The starting design is a nanobody modelled against a bacterial transposase of the IS200/IS605 family. It sits somewhat side-on, using framework residues as well as its loops. Structures and changes in binding all come from computation, not experiment.

Target: MPSSYTNLKYHLVFGTKLRQALITPELEERAYSYLGGIVSKLGGVAIEINGMPDHVHLLLSLHPTTAVANAAKAMKGGTSKWINEQKLIDATFGWQEGYAAFTVSESQTETVRRYIRQQKEHHHTKTFEEELEQLLSKHGIRPDKEHFRK

Starting nanobody: QVQLVESGGGLAQAGGSLRLSCAASGRSVDDYAMAWFRQPPGKEREFVAAGNFGAGRTYYADSVKGRFTISRDNAKNTVYLQMNSLKPEDTAVYYCAAADPNFRLIPNPEIYWGQGTQVTVSS

Folding the sequences together gives this model.
């Protein structure tokens, strides 16, 4: 076979270390742009990026040879290093250990994109922990409560 | 498979403007997420701008935001980088890049690259 067809989209979620509100309004747009640039460098597409001061959501497409774990590592490592070296906030920036990643079918792409775009609206009454528990449940995953508190 | 040819580079003075073009052939630019990268003298290739034109999202490196604009002309199958308020630090070889967001053909490369166009900004 000379070629293969894939459509590999992911909803990726990760939070700041100890869920600190480190992604200030002044940092937010710059951080999202930096994350988008890392995805582009990996040969992927960042379809939507949004979040809250304590976490981010990404809808992204990855090449079939790019492991989602490697993409998450590049994004988390790259942005934290950049934020700290450039001293973009008065504190040390860090991400929590780990991430959540879910597959997104083509038919659900627009629904997930709108969900991510509306993050500020979602979190008027919902914490990141509550949101993450609901996402894990929707995807058939039972969370380890101790793991996600770090 | 897509082939990309950059043009429009050259010598500019600080504060000036240039528009780079990336003409695509073989496939439509609409099939790809399009991006610009640059390689300054003695440095690694770095991200400049990316466009997911279907979703209306664009991303820019912090160093070029507000000065550079990525756009496209579907009739000419061409992507542009409008570079305003040029600085000597913008001196680099600029590369157009394409990534397929929905369908991947294996063994195709992860990123399709053009050959590059030189931009030199004098003080």

Numbering is sequential along each chain rather than by an antibody scheme. The binder's framework residues Phe37 and Phe47 rest on the target helix around Ser40, CDR2 lies along the strand from Val45 to Ile49, and CDR3 reaches the target's N-terminal segment and His63 loop. Each step modifies the template, meaning the best design so far.

## Step 1: Position 110

Here glutamate 110 to aspartate raises predicted binding. Glutamate lies against target His63 and hydrogen-bonds to Thr65. The shorter aspartate gives up Thr65 and bonds to His63 itself, perhaps a better match for its reach. It enters the template.

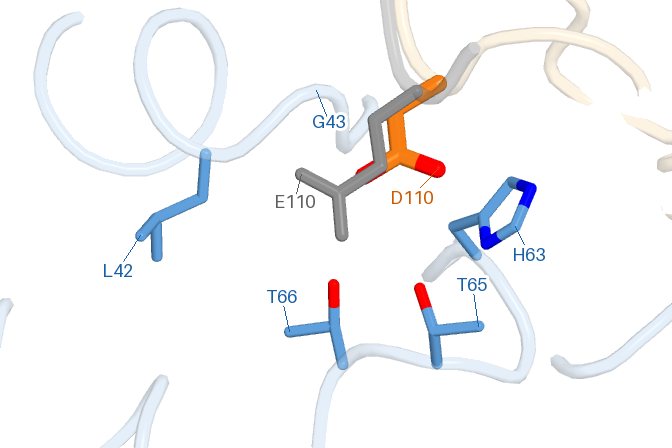
Glutamate 110 to aspartate near target His63 and Thr65, with the old side chain gray, the new one orange and target residues blue. Throughout, dashed lines are the polar contacts of just the one model drawn; the text follows the consensus of the predictions, so the two can differ.

## Step 2: Position 102

The asparagine 102 to glycine variant is predicted to be far less able to bind. Asparagine hydrogen-bonds to target Lys9 and, through its backbone, to Asn7. With glycine no reliable pose emerges, plausibly because a polar anchor goes and the loop loosens. Asparagine stays.

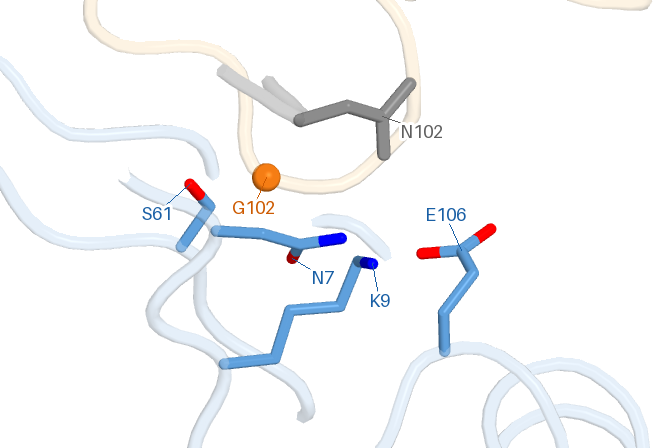
Asparagine 102 to glycine, with target Asn7 and Lys9.

## Step 3: Positions 59 and 102

With tyrosine 59 to asparagine and asparagine 102 to glycine, the binder is expected to bind far less avidly. The tyrosine ring covers target Ser33, Gly36, Ala46 and Ile49, and the variant has no convincing placement. Gly102 does this alone, so we learn little about position 59. Neither is kept.

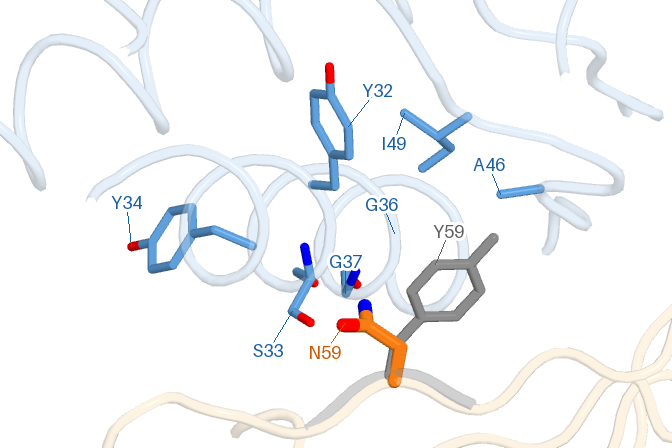
Tyrosine 59 to asparagine, overlaid on the earlier pose, near target Gly36, Ala46 and Ile49.

## Step 4: Position 102

The computed verdict on asparagine 102 to phenylalanine is much worse binding. Again the complex cannot be placed reliably. A bulky nonpolar ring cannot replace the hydrogen bond to target Lys9, suggesting that this site needs polarity more than volume. The template stands.

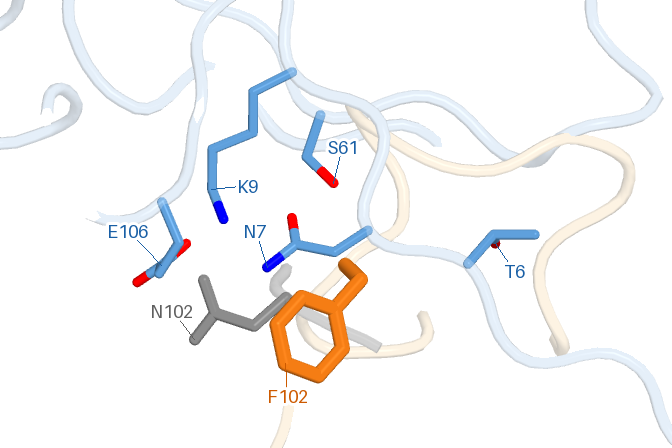
Asparagine 102 to phenylalanine, overlaid on the earlier pose, near target Asn7 and Lys9.

## Step 5: Positions 100 and 105

Aspartate 100 to leucine with leucine 105 to glutamine is modelled as a worse binder. Position 100 loses its faint contact with target Val45 and Ser61, while position 105 trades packing against Tyr5 for a brush with Ser3 and Ser4. Either could be responsible, and both are dropped.

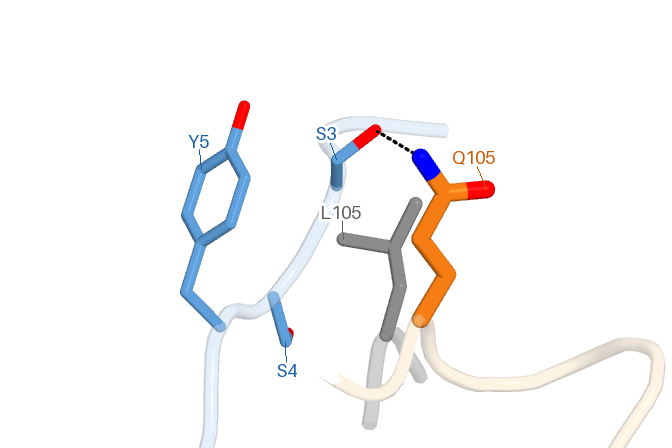
Leucine 105 to glutamine, with target Ser3, Ser4 and Tyr5.

## Step 6: Positions 59 and 105

Carrying tyrosine 59 to phenylalanine and leucine 105 to asparagine, the binder is predicted to improve on the template. Phe59 keeps the ring's packing but loses the hydrogen bond to the backbone of target Ala46, so the hydroxyl appears dispensable. Asn105 leaves target Tyr5 and only grazes nearby residues. Elsewhere, binder Ala55 meets target Arg113, and binder Phe103 meets Ser61. The credit cannot be divided, and both substitutions go forward.

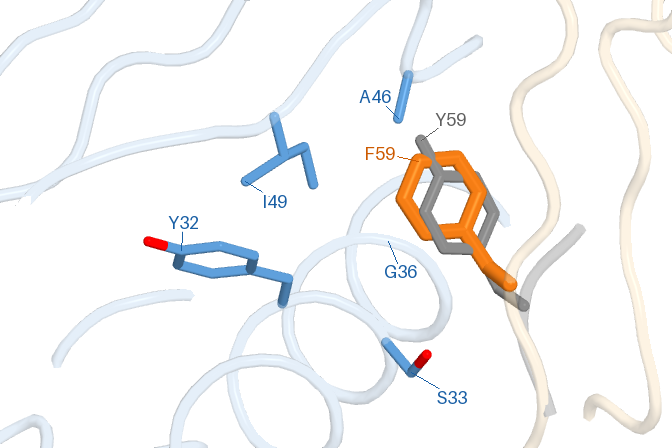
Tyrosine 59 to phenylalanine, with target Gly36, Ala46 and Ile49.

## Step 7: Position 101

Here proline 101 to glycine sharply lowers predicted binding. Proline's backbone hydrogen-bonds to target Ser61. Glycine could in principle do likewise, yet gives no dependable pose, so the ring probably holds CDR3 in shape. Proline stays.

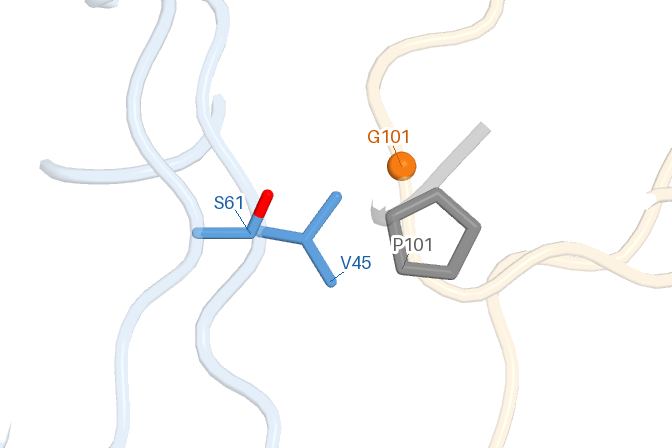
Proline 101 to glycine, with target Val45 and Ser61.

## Step 8: Positions 104 and 105

The variant combining arginine 104 to tyrosine and asparagine 105 to alanine is expected to be much less able to bind. It finds no settled pose, although both original residues only skim the target around Ser4 and Thr6. Such light contacts do not explain the loss, and the pair is discarded.

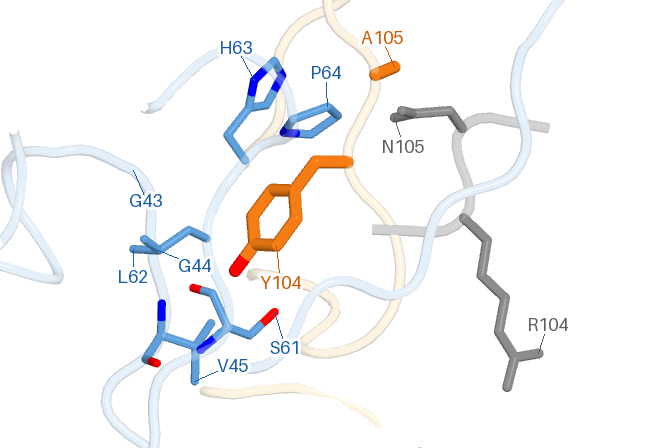
Arginine 104 to tyrosine and asparagine 105 to alanine, overlaid on the earlier pose, with target Ser61, His63 and Pro64.

## Step 9: Position 105

With asparagine 105 to serine, the binder is predicted to bind more avidly. Serine replaces glancing contacts with a hydrogen bond to the backbone of target Ser4. The loop also resettles: binder Arg104 takes over from Phe103 in bonding to target Thr6, and the backbone of binder Pro101 reaches Lys9, while binder Asn102 loses contacts with Asn7. A small polar residue seems to let the backbones pair more neatly. Serine is adopted.

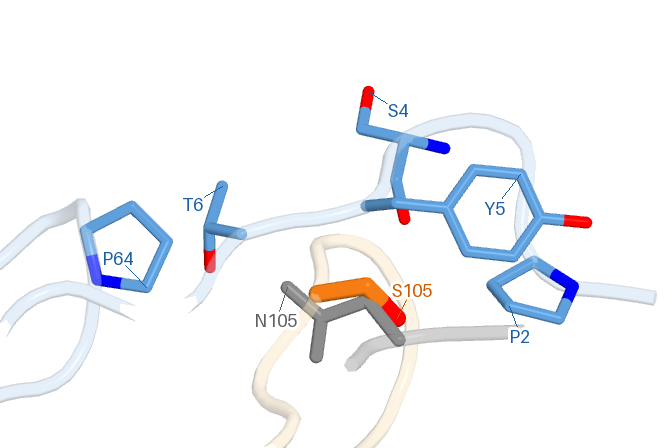
Asparagine 105 to serine, with target Ser4, Tyr5 and Thr6.

## Step 10: Positions 101 and 104

For proline 101 to leucine with arginine 104 to threonine, the computed verdict is worse binding. Leu101 still touches target Val45 but loses the backbone bonds to Lys9 and Ser61. Thr104 pairs with target Ser4 instead of Thr6, and lacks arginine's contacts with Gly43 and His63. The loop appears to slip, through either change or both. Neither is retained.

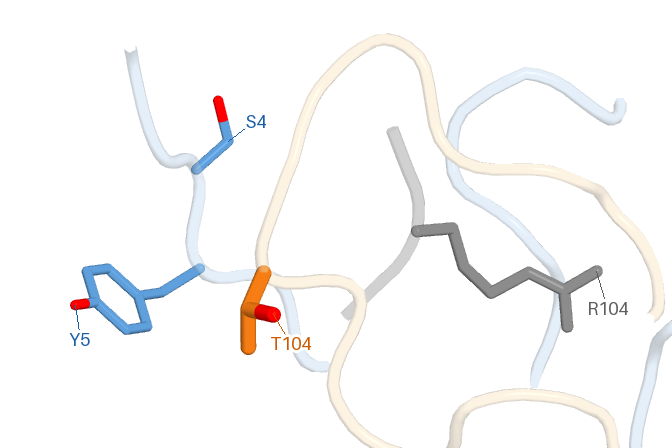
Arginine 104 to threonine, with the old binder overlaid on the new pose, beside target Ser4 and Tyr5.

## Step 11: Position 104

Arginine 104 to tyrosine, on its own, is predicted to give a worse binder. Tyrosine preserves the backbone pairing with target Thr6 and lies along Ser61 to Pro64, but loses the hydrogen bond to the Gly43 backbone. Broader packing apparently does not make up for arginine's long polar reach. Arginine stays.

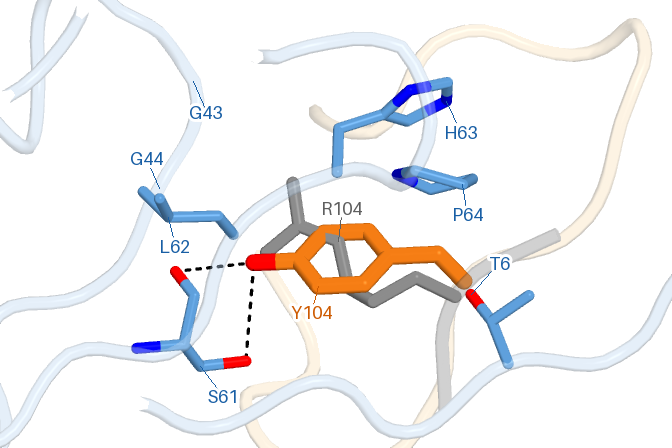
Arginine 104 to tyrosine, with target Thr6, Gly43 and His63.

## Step 12: Positions 57 and 102

Carrying arginine 57 to asparagine and asparagine 102 to threonine, the binder is predicted to fall behind the template. Arg57 forms salt bridges with target Glu29 and Glu48, whereas asparagine offers only hydrogen bonds, to Glu48, Arg117 and the Ile47 backbone. Thr102 merely brushes target Asn7 and Lys9. Both changes plausibly cost something, and neither is kept.

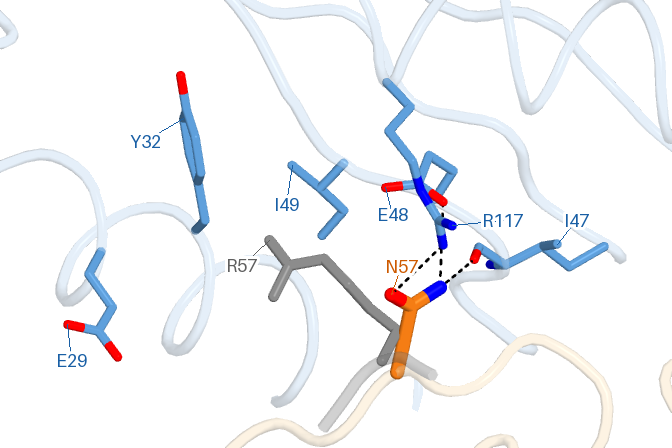
Arginine 57 to asparagine, with target Glu29, Ile47, Glu48 and Arg117.

## Step 13: Positions 55 and 99

Here alanine 55 to tyrosine and alanine 99 to asparagine together raise predicted binding. Tyr55 adds packing against target Ile47 to the existing Arg113 contact, and its backbone bonds to Arg113 instead of Arg117. Where Ala99 hardly reaches the target, asparagine lies against Gly43 and hydrogen-bonds to the backbone of Ser40 and Gly44. Binder Asn52 also gains a bond to target Ala46, while binder Ile106 loses one to Ser3. Both larger side chains seem to fill unused space, though neither is tested alone. Both join the template.

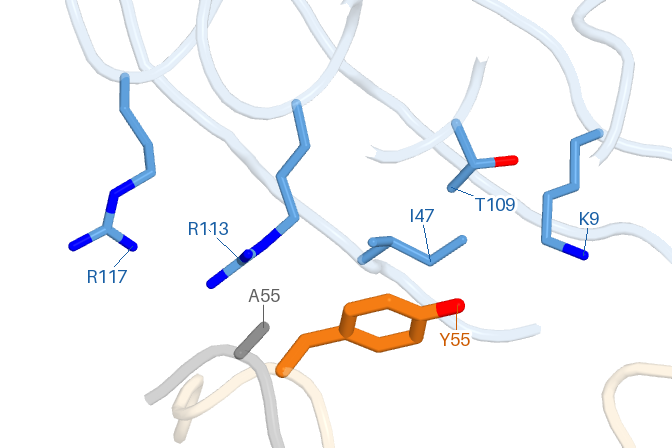
Alanine 55 to tyrosine, with target Ile47, Arg113 and Arg117.

## Step 14: Position 110

The aspartate 110 to lysine variant is predicted to be better able to bind. Lysine gives up the hydrogen bond to target His63, but stretches along His63 and Thr65 to bond with Thr66. Since aspartate outdoes glutamate and lysine outdoes aspartate, placement of the polar tip probably matters more than length alone, and a negative charge seems unnecessary. Lysine is carried forward.

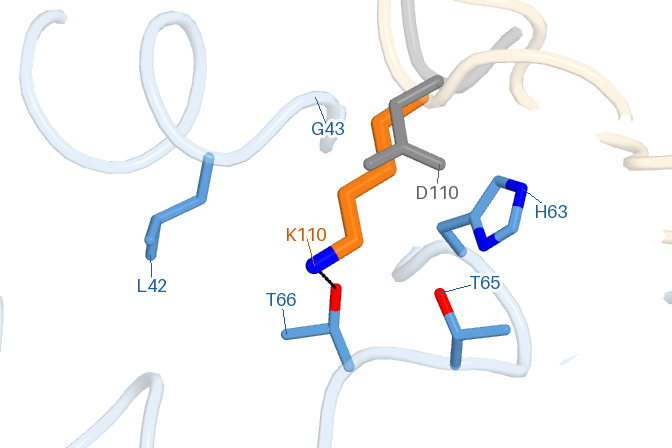
Aspartate 110 to lysine, with target His63, Thr65 and Thr66.

## Step 15: Position 50

With alanine 50 to valine, the binder is expected to bind much as before. Either side chain only grazes target Ser40. Binder Phe59 gains contact with target Tyr32 and Ser33, while binder Asn52 loses Val45, with no evident net benefit. Alanine stays.

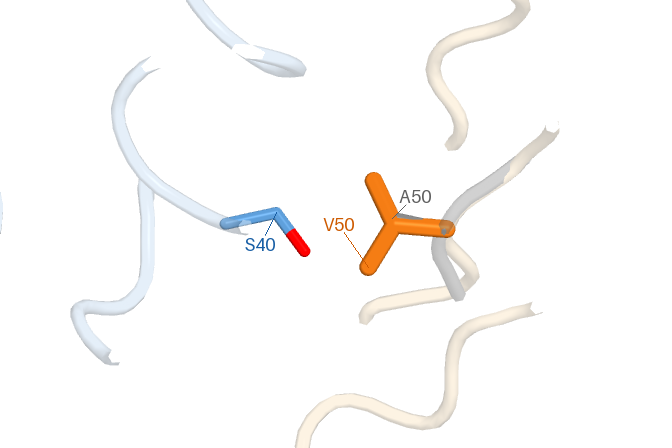
Alanine 50 to valine, beside target Ser40.

## Step 16: Position 108

The computed verdict on asparagine 108 to aspartate is essentially steady binding. Both residues bond to target His63 through their backbone, which probably explains why the added charge matters little. The template keeps asparagine.

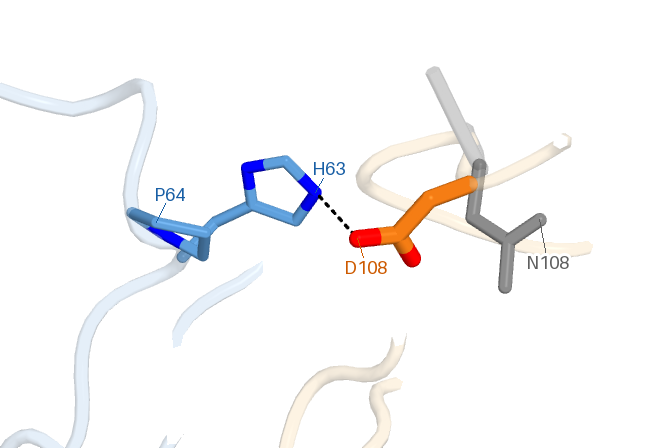
Asparagine 108 to aspartate, with target His63 and Pro64.

## Step 17: Position 101

Proline 101 to leucine, alone, is modelled as a far worse binder. Leucine touches target Gly44, Val45 and Ser61 but loses the backbone bond to Ser61. The damage spreads: binder Asn99 loses its bond to target Ser40, and binder Asn108 its bond to His63. As with glycine, the likely cause is a loop deprived of proline's constraint. Proline remains.

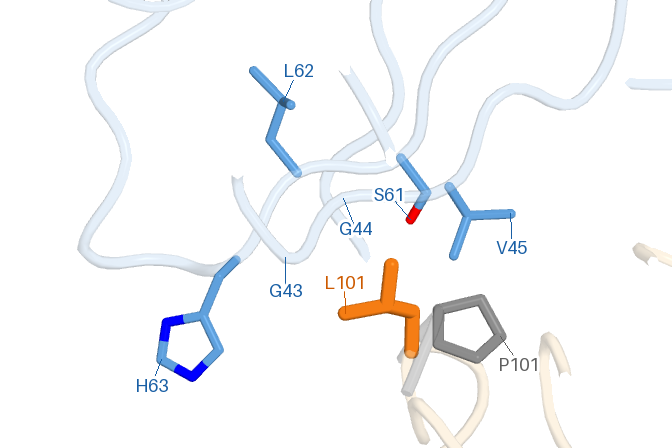
Proline 101 to leucine, with target Gly44, Val45 and Ser61.

## What this target wants

The best design is the template from step 14, confidently placed and predicted to bind far better than the start. It carries Tyr55, Phe59, Asn99, Ser105 and Lys110.

Final nanobody: QVQLVESGGGLAQAGGSLRLSCAASGRSVDDYAMAWFRQPPGKEREFVAAGNFGYGRTFYADSVKGRFTISRDNAKNTVYLQMNSLKPEDTAVYYCAANDPNFRSIPNPKIYWGQGTQVTVSS

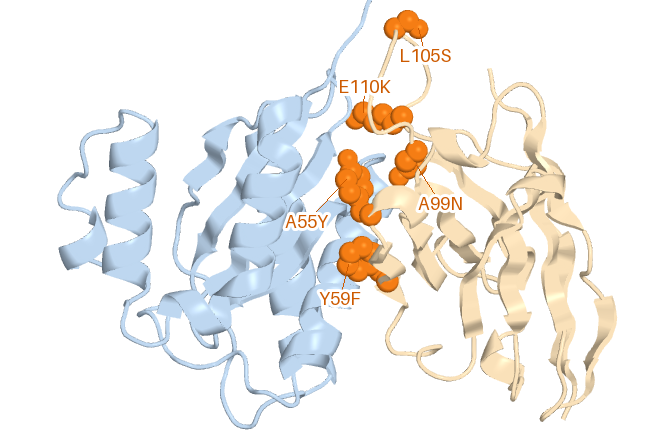
The final complex, with the target pale blue, the binder pale orange and side chains that differ from the start as orange spheres.

On the CDR2 side, the predictions favor aromatic rings at binder positions 55 and 59, against target Ile47 and Arg113 and against Gly36, Ala46 and Ile49 respectively, with Arg57 facing target Glu48. These preferences come from combined substitutions and are less certain. The unaltered framework supplies Phe37 and Phe47 against the target's Ser40 helix, and Asp62 opposite target Arg30.

In CDR3 they favor a shaped loop with well-placed polar groups: Asn99 bonding to exposed target backbone, rigid Pro101 beside target Val45 and Ser61, Asn102 near target Asn7 and Lys9, and a long lysine at 110 reaching target Thr66. Arg104 and a small Ser105 suit the stretch that pairs with the target's N-terminal backbone, although the exact register varies between models.

Positions 50 and 108 tolerate the conservative changes tried. The predictions argue most strongly against glycine or leucine at 101 and glycine or phenylalanine at 102, and more generally against trading CDR3's hydrogen bonds for extra bulk.